User: The target is a putative pyridoxamine 5'-phosphate oxidase domain-containing protein from an unclassified Chloroflexota bacterium, and the design is a 77-residue minibinder.

Target sequence: MPRALPAELPAPLLRLLDGEDLERKEGETLLLLTAAPDGWPRLALLSVGEVYAPSATELRLALWPDSRTTANLAANGRATLSAIIDGVTYDVEVEARREGDVPLGTWSAARFAATVRSVRSDTVGYAEITSGVRYRLKDAPKVLERWRRQVAALREGRREEEPEPDGMD

Starting binder: SEEIYQQMVKLAKDFVKQYMKDKGLTDESLDLFHNAAFALFDDLDEALEKFLEDNGLDPEDYTDERKKIHKMIMKNR

The two are predicted to dock like this:
């Protein structure tokens, strides 16, 4: 039975998207679904190097700038992120806006800031979910090095850290 | 110089064409697998750096040219 959860990333997703242990997460994929103006959904397969969760309510994305997915997200600001972790499906609806670039040397990815708007999970009682899409990198050291640069850039937020209120004397 | 820049442009176009052929990539592949697009551009920039170094030039002196080439390839793919 699908469950509506608070609009916060559950712990398994936070651990997946925390920017740590990228080598161990090499084969993990996330599906990003967007809607084109013609009404057809578009799909992108993303990795832990393209999606970072700075908190339970926020995601930051590094997307290929010249893609239909990026164009759709920039146009309407809505996407669903889908992941399967340990036999549980997670569907996360986000509202996103373009927030500059992820610099990767002399070129850059499109940076998006996204707010979590809903989370659903499902395990279904009639079957056991075994896996989602998985892959293995053919040049893992080189790709992992780029993912570290991408995550490092995504960790740097635009939001100023606010001081704690000083009114508790 | 302008001569070096035009050589970089030709190298970039030839590199992208051969790279996509060798890896079995299409524009549709790059839409689906963003990592493939990132890898292509990372490897392109390495090829441009090597070209500059092989000509006795510092790649850091050609940052604007490298950026222009990356933008051109994105637009014209």
């Amino acid at each position: 039975m699908p469950r509506a959860l608070p609009a916060e990333l559950p712990a398994p997703l936070l651990r997946l998207l925390d920017g740590e242990d990228l080598e161990r997460k090499e084969g993990e994929t996330l599906l990003l679904l967007t809607a084109a103006p013609d009404g057809w959904p578009r799909l992108a397969l993303l990795s832990v190097g393209e999606v970072y969760a700075p908190s339970a309510t926020e995601l930051r994305l590094a997307l290929w700038p010249d893609s239909r997915t990026t164009a759709n997200l920039a146009a309407n600001g809505r996407a669903t992120l889908s992941a399967i972790i340990d036999g549980v499906t997670y569907d996360v609806e986000v509202e996103a806006r373009r927030e500059g670039d992820v610099p990767l040397g002399t070129w850059s990815a499109a940076r998006f800031a996204a707010t979590v708007r809903s989370v659903r999970s499902d395990t279904v009682g009639y079957a056991e979910i075994t896996s989602g899409v998985r892959y293995r990198l053919k040049d893992a050291p080189k790709v992992l090095e780029r993912w570290r640069r991408q995550v490092a850039a995504l960790r740097e937020g635009r939001r100023e850290e606010e001081p704690e209120p000083d009114g508790m004397d | 110089s302008e001569e070096i820049y035009q050589q970089m442009v030709k190298l970039a176009k030839d590199f992208v064409k051969q790279y996509m052929k060798d890896k079995g990539l299409t524009d549709e592949s790059l839409d689906l697998f963003h990592n493939a697009a990132f890898a292509l551009f990372d490897d392109l920039d390495e090829a441009l750096e090597k070209f500059l170094e092989d000509n006795g030039l510092d790649p850091e002196d050609y940052t604007d040219e490298r950026k222009k080439i990356h933008k051109m390839i994105m637009k014209n793919r």

Where does the binder sit?

Reply: It lies across target strands bearing Leu45 and Trp107, loops bearing Trp64 and Thr106, and helices bearing Arg68 and Arg146. All structures and binding effects here are computed, not measured. Each variant is compared with the parent, the leading design at that point.

User: Is predicted binding worse or better with binder leucine 30 to alanine?

Reply: Far worse. Leu30, in the binder's second helix, only grazes target Trp64, and alanine loses that touch. Binder His34 and Phe38 also slip away from target Thr69 and Gln150. So slight a direct contact hardly explains the drop; leucine may help hold the binder in shape.

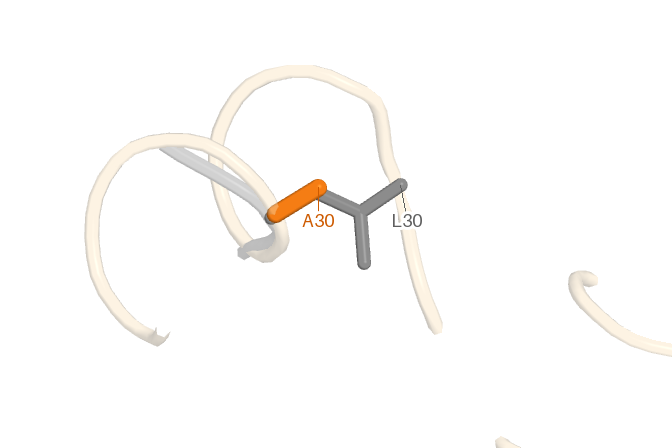
Leucine 30 to alanine, with the old side chain gray and the new one orange; target residues, blue in close-ups, are too distant to appear here. The close-ups each come from a single predicted structure, whose polar contacts are dashed; the discussion ignores those that don't recur across predictions.

User: Do leucine 30 to valine and aspartate 43 to lysine together improve predicted binding?

Reply: No, it gets worse. Valine also loses target Trp64. In the binder's third helix, Asp43 forms a salt bridge with target Lys142, whereas lysine pairs with target Asp139. The new bridge does not rescue the variant, and either substitution could be responsible.

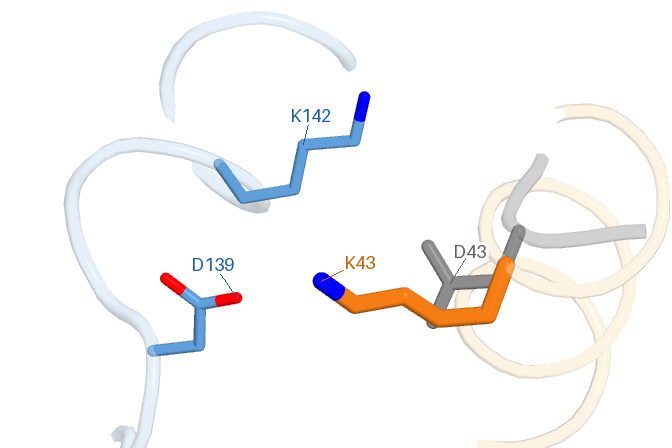
Aspartate 43 to lysine, with target Asp139 and Lys142.

User: True or false: phenylalanine 38 to asparagine would boost predicted affinity.

Reply: False; it falls sharply. From the third helix, Phe38 nestles among target Glu50, Leu63, Trp64, Trp107, Ala109, Arg146 and Gln150. Asparagine retains only Trp107 and Arg146. A small polar side chain probably cannot fill this largely hydrophobic pocket as the ring does.

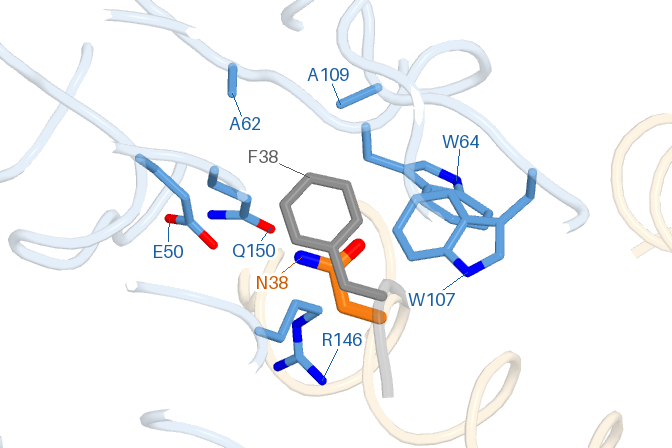
Phenylalanine 38 to asparagine, with target residues including Trp64, Trp107 and Arg146.

User: Is modelled binding worse or better with aspartate 31 to alanine plus aspartate 43 to glutamate?

Reply: Much worse. Binder Asp31 rests against target Ser67 and Arg68, making a salt bridge to Arg68 and a hydrogen bond to its backbone. Alanine can make neither. Glu43 keeps the bridge to target Lys142 but sits near the like charge of target Asp139. Both changes could hurt, and this variant cannot separate them.

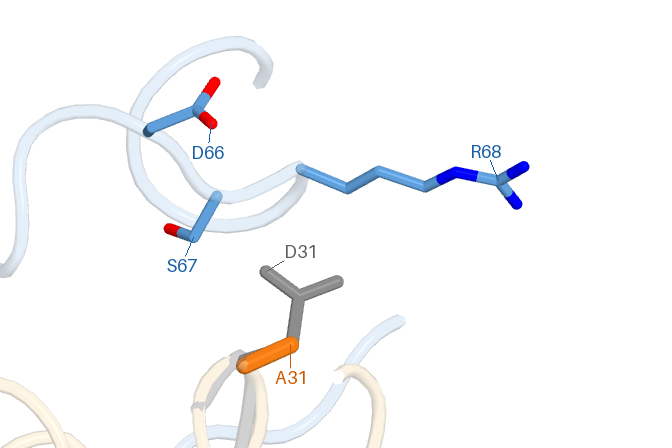
Aspartate 31 to alanine, with target Asp66, Ser67 and Arg68.

User: Does glutamate 46 to tyrosine make the binder bind better in the predictions?

Reply: No, binding stays about the same. Glu46, in the third helix, forms a salt bridge with target Lys142, while tyrosine finds no lasting partner. The bridge seems dispensable, perhaps because binder Asp43 pairs with the same lysine. The parent remains the starting design.

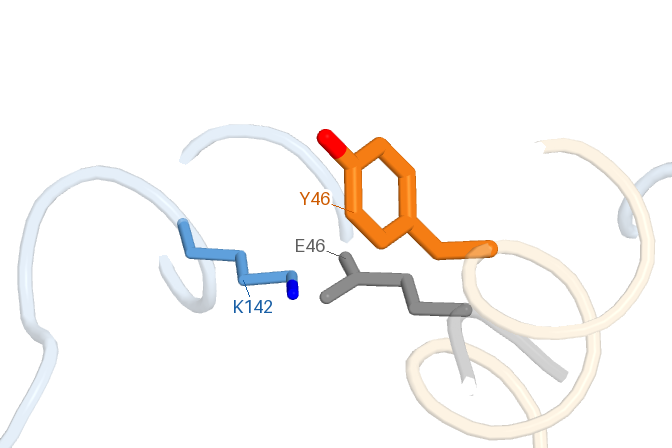
Glutamate 46 to tyrosine, with target Lys142.

User: True or false: aspartate 42 to threonine with arginine 77 to leucine would raise computed affinity.

Reply: True, it goes up. In the third helix, position 42 gives up a salt bridge with target Arg149 for light contact with Trp107, Lys142 and Arg146. At the binder's tail, position 77 trades a salt bridge with target Asp66 for packing against Trp64. Exposed charge pairs often contribute little, so covering an aromatic ring may be worth more, though neither substitution can be credited alone. Both carry forward in the new parent.

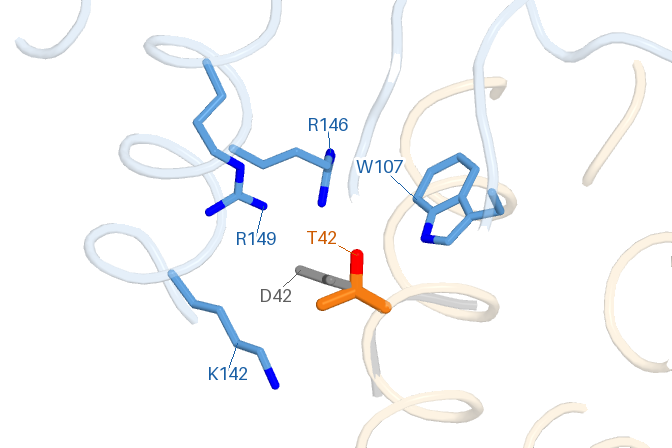
Aspartate 42 to threonine, with target Trp107, Lys142, Arg146 and Arg149.

User: Is binding expected to be worse or better with alanine 39 to proline?

Reply: Far worse. Ala39 just brushes target Arg146, and with proline the binder cannot be placed reliably on the target at all. Proline lacks the backbone hydrogen that a helix needs, so it probably distorts the third helix right beside binder Phe38.

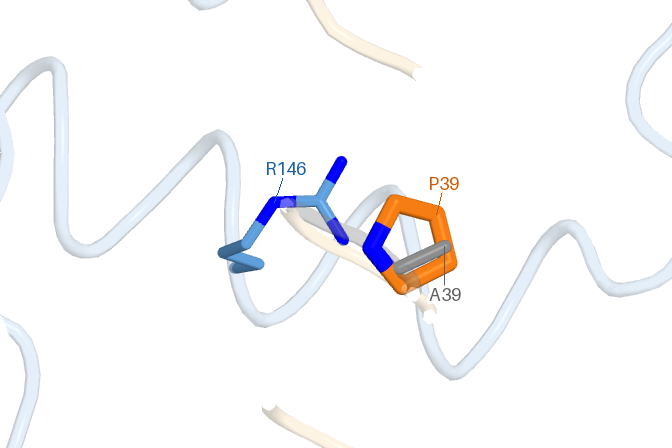
Alanine 39 to proline, with target Arg146.

User: Does lysine 71 to arginine strengthen predicted binding?

Reply: No, it hardly moves. Lys71, in the binder's fourth helix, lies against Glu164 in the target's tail. Arginine keeps the charge but not the contact, while binder His34 gains a hydrogen bond to target Ser67. The tail contact appears to matter little.

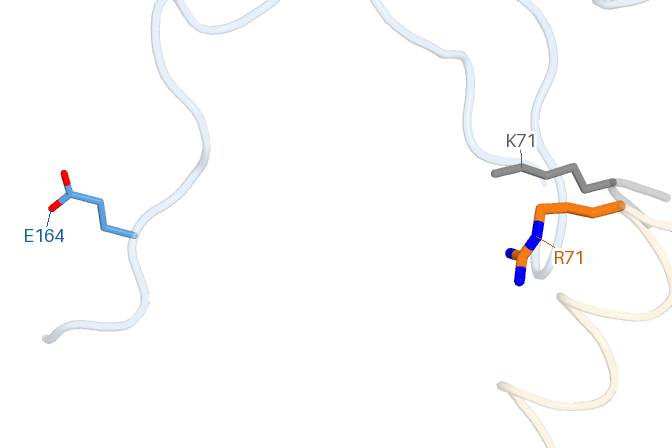
Lysine 71 to arginine, with target Glu164.

User: True or false: aspartate 64 to asparagine in the binder would boost modelled affinity.

Reply: False; it stays level. Neither side chain at this fourth-helix position holds a contact with the target, so removing the charge has little to act on.

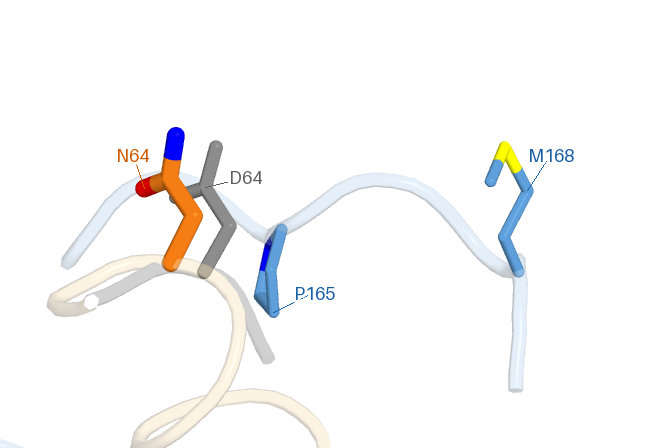
Aspartate 64 to asparagine, with target Pro165 and Met168.

User: Is predicted binding worse or better with arginine 66 to histidine?

Reply: Worse. Both side chains touch target Thr106, but further along the fourth helix, binder His70 loses its packing against Thr106 and Met74 leaves target Pro65. The shorter histidine may let that helix settle differently, and new contacts with target Ser67 and Gln150 elsewhere do not compensate.

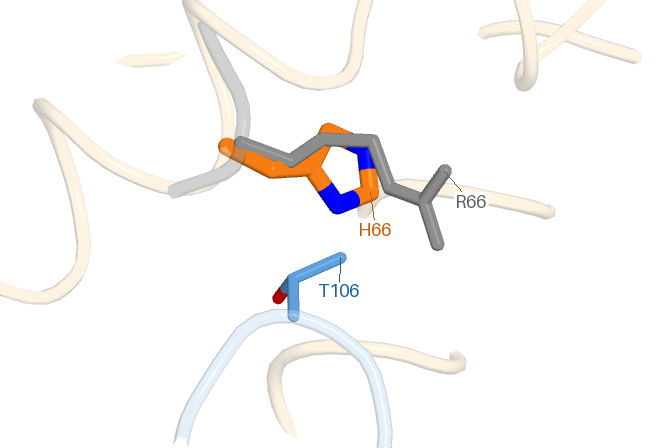
Arginine 66 to histidine, with target Thr106.

User: Does alanine 39 to tyrosine improve computed binding?

Reply: No, it weakens. Tyrosine replaces alanine's faint contact with target Arg146 by leaning on Val143, and binder Glu28 gains a salt bridge to target Arg68. Those gains do not explain a decline. Possibly the bulky ring fits awkwardly beside this target helix.

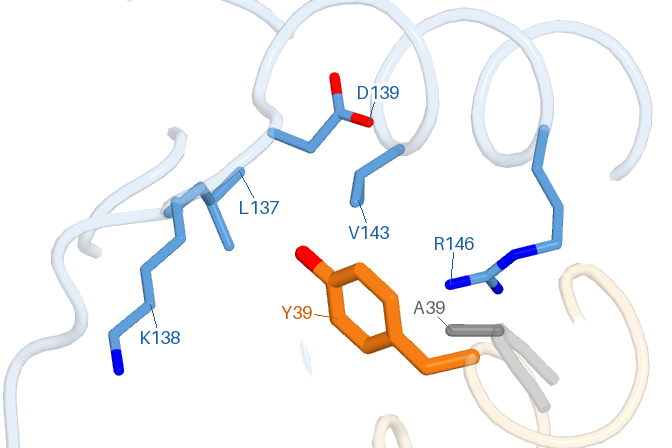
Alanine 39 to tyrosine, with target residues including Asp139, Val143 and Arg146.

User: True or false: phenylalanine 41 to tryptophan plus methionine 74 to leucine would increase predicted affinity.

Reply: False; it goes down. In this parent, binder Phe41 touches target Trp107, and tryptophan reaches Trp64 as well. Leucine at 74 swaps methionine's contacts with target Pro65 and Trp107 for Trp64 and Asp66, while binder His70 stops resting on target Thr106. A larger ring and a branched side chain may crowd this patch, but their separate effects are unknown.

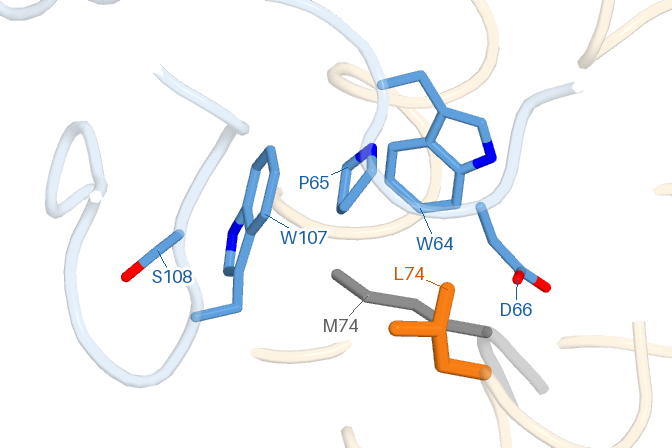
Methionine 74 to leucine, with target Trp64, Pro65, Asp66, Trp107 and Ser108.

User: Is modelled binding worse or better with phenylalanine 33 to serine?

Reply: Worse. Phe33, in the loop before the binder's third helix, covers target Leu45, which serine scarcely reaches. Binder Leu32 picks up side-chain contact with Leu45, but apparently cannot replace the ring's hydrophobic surface.

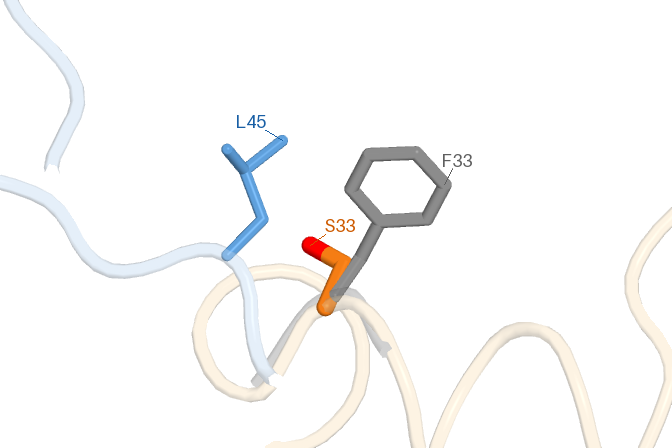
Phenylalanine 33 to serine, with target Leu45.

User: Do phenylalanine 33 to lysine and lysine 68 to isoleucine together help predicted binding?

Reply: No, it is far worse. Lysine at 33 only skims target Leu45, and isoleucine at 68, in the fourth helix, drops a faint contact with target Met168. The serine result makes the lost ring a likely contributor, although isoleucine could add to the cost.

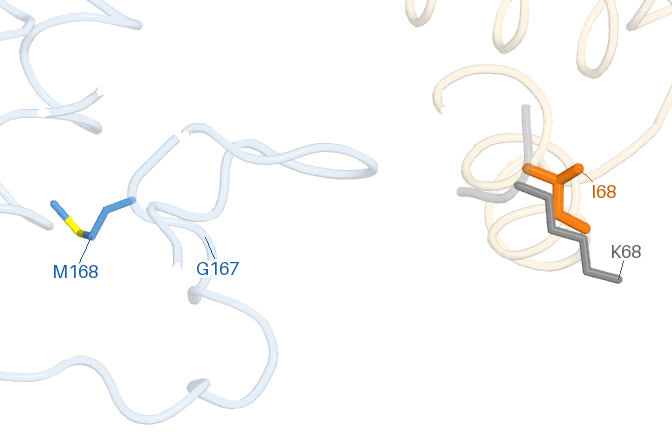
Lysine 68 to isoleucine, with target Gly167 and Met168.

User: True or false: lysine 68 to leucine alone would boost computed affinity.

Reply: False; it is essentially unchanged. Leucine likewise loses the touch on target Met168, so that contact seems unimportant. This points toward position 33 in the previous variant, without proving it, since leucine suits a helix better than isoleucine does.

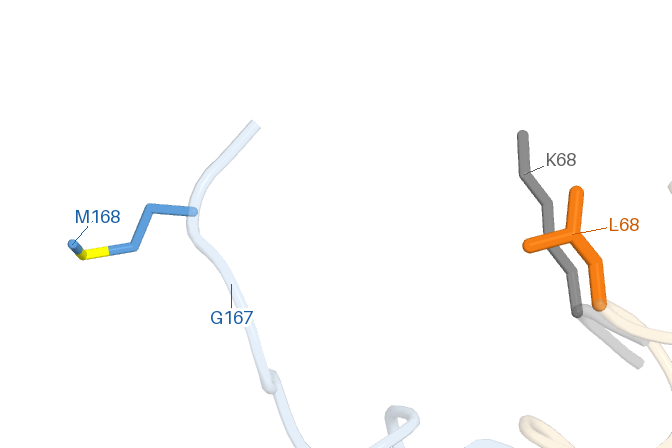
Lysine 68 to leucine, with target Gly167 and Met168.

User: Is predicted binding worse or better with leucine 30 to tyrosine?

Reply: Worse. In this parent, Leu30 sits against target Trp64, whereas tyrosine makes only glancing contact. With the alanine and valine variants also behind their parent, the position seems to need leucine's particular shape, and extra bulk is no substitute.

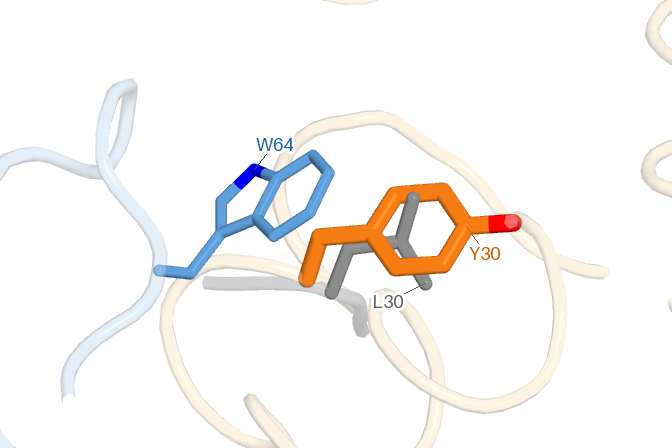
Leucine 30 to tyrosine, with target Trp64.

User: Do aspartate 31 to asparagine and lysine 71 to glutamine improve modelled binding?

Reply: No, it stays about the same. Asparagine gives up the salt bridge to target Arg68 but keeps the hydrogen bond to its backbone and the packing against Ser67 and Arg68. Glutamine loses target Glu164. Set beside the variant with alanine at 31, this suggests that hydrogen bonding and fit matter more than charge, though both variants carry a second substitution.

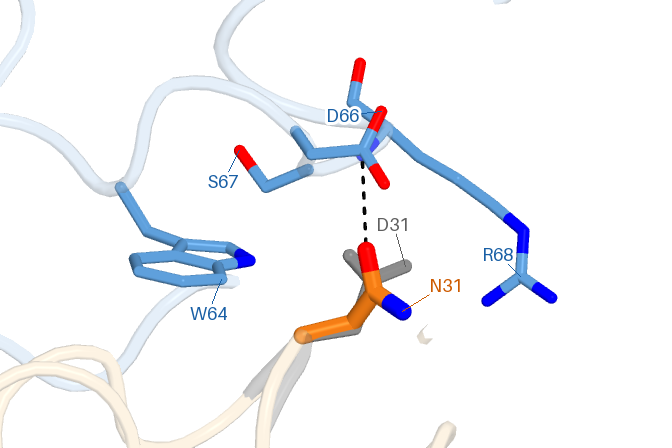
Aspartate 31 to asparagine, with target Trp64, Asp66, Ser67 and Arg68.

User: True or false: alanine 39 to asparagine would raise predicted affinity.

Reply: True, it rises. Where alanine merely brushes target Arg146, asparagine forms a hydrogen bond with it. A compact amide probably suits this spot because it can accept a bond from the arginine without tyrosine's bulk or proline's strain on the helix. The substitution is kept.

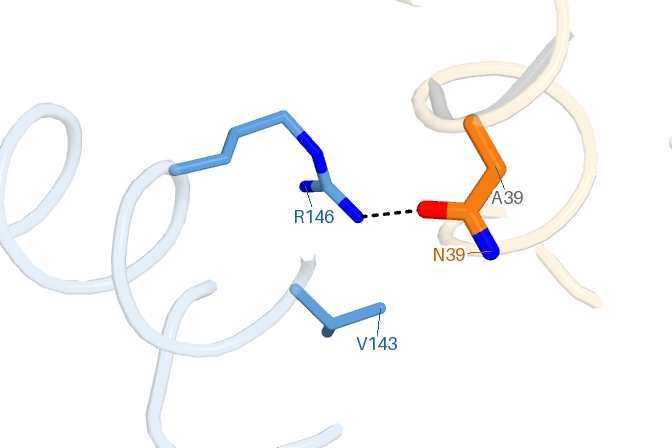
Alanine 39 to asparagine, with target Val143 and Arg146.

User: Which design is best overall?

Reply: That variant, which combines alanine 39 to asparagine, aspartate 42 to threonine and arginine 77 to leucine. It is predicted to bind better than the starting design, and its interface is modelled with confidence.

Final binder: SEEIYQQMVKLAKDFVKQYMKDKGLTDESLDLFHNAAFNLFTDLDEALEKFLEDNGLDPEDYTDERKKIHKMIMKNL

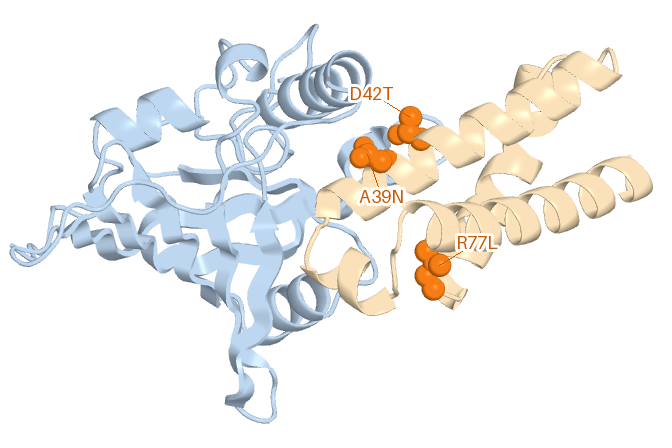
The whole final complex, with the target pale blue, the binder pale orange and side chains that differ from the start as orange spheres.

User: What does this target want from a binder?

Reply: The predictions favor well-fitted hydrophobic side chains: phenylalanine at binder position 38 in the pocket lined by target Trp64 and Trp107, phenylalanine at 33 over target Leu45, and leucine at 30 near target Trp64. They also favor keeping binder Phe41 and Met74 as a pair, and Arg66 beside target Thr106.

Around that core, they favor compact hydrogen-bonding groups: aspartate or asparagine at 31 for the backbone of target Arg68, and asparagine at 39 for target Arg146. Binder Leu32, His34 and Asn35 also make hydrogen bonds to the target in the model, but no variant tests them.

Several salt bridges look expendable. Threonine at 42 with leucine at 77 is favored over the charged originals, and positions 46, 64, 68 and 71 tolerate at least some changes. The predictions argue against small or polar replacements for Phe33 and Phe38, resizing Leu30, and proline or a bulky ring at 39.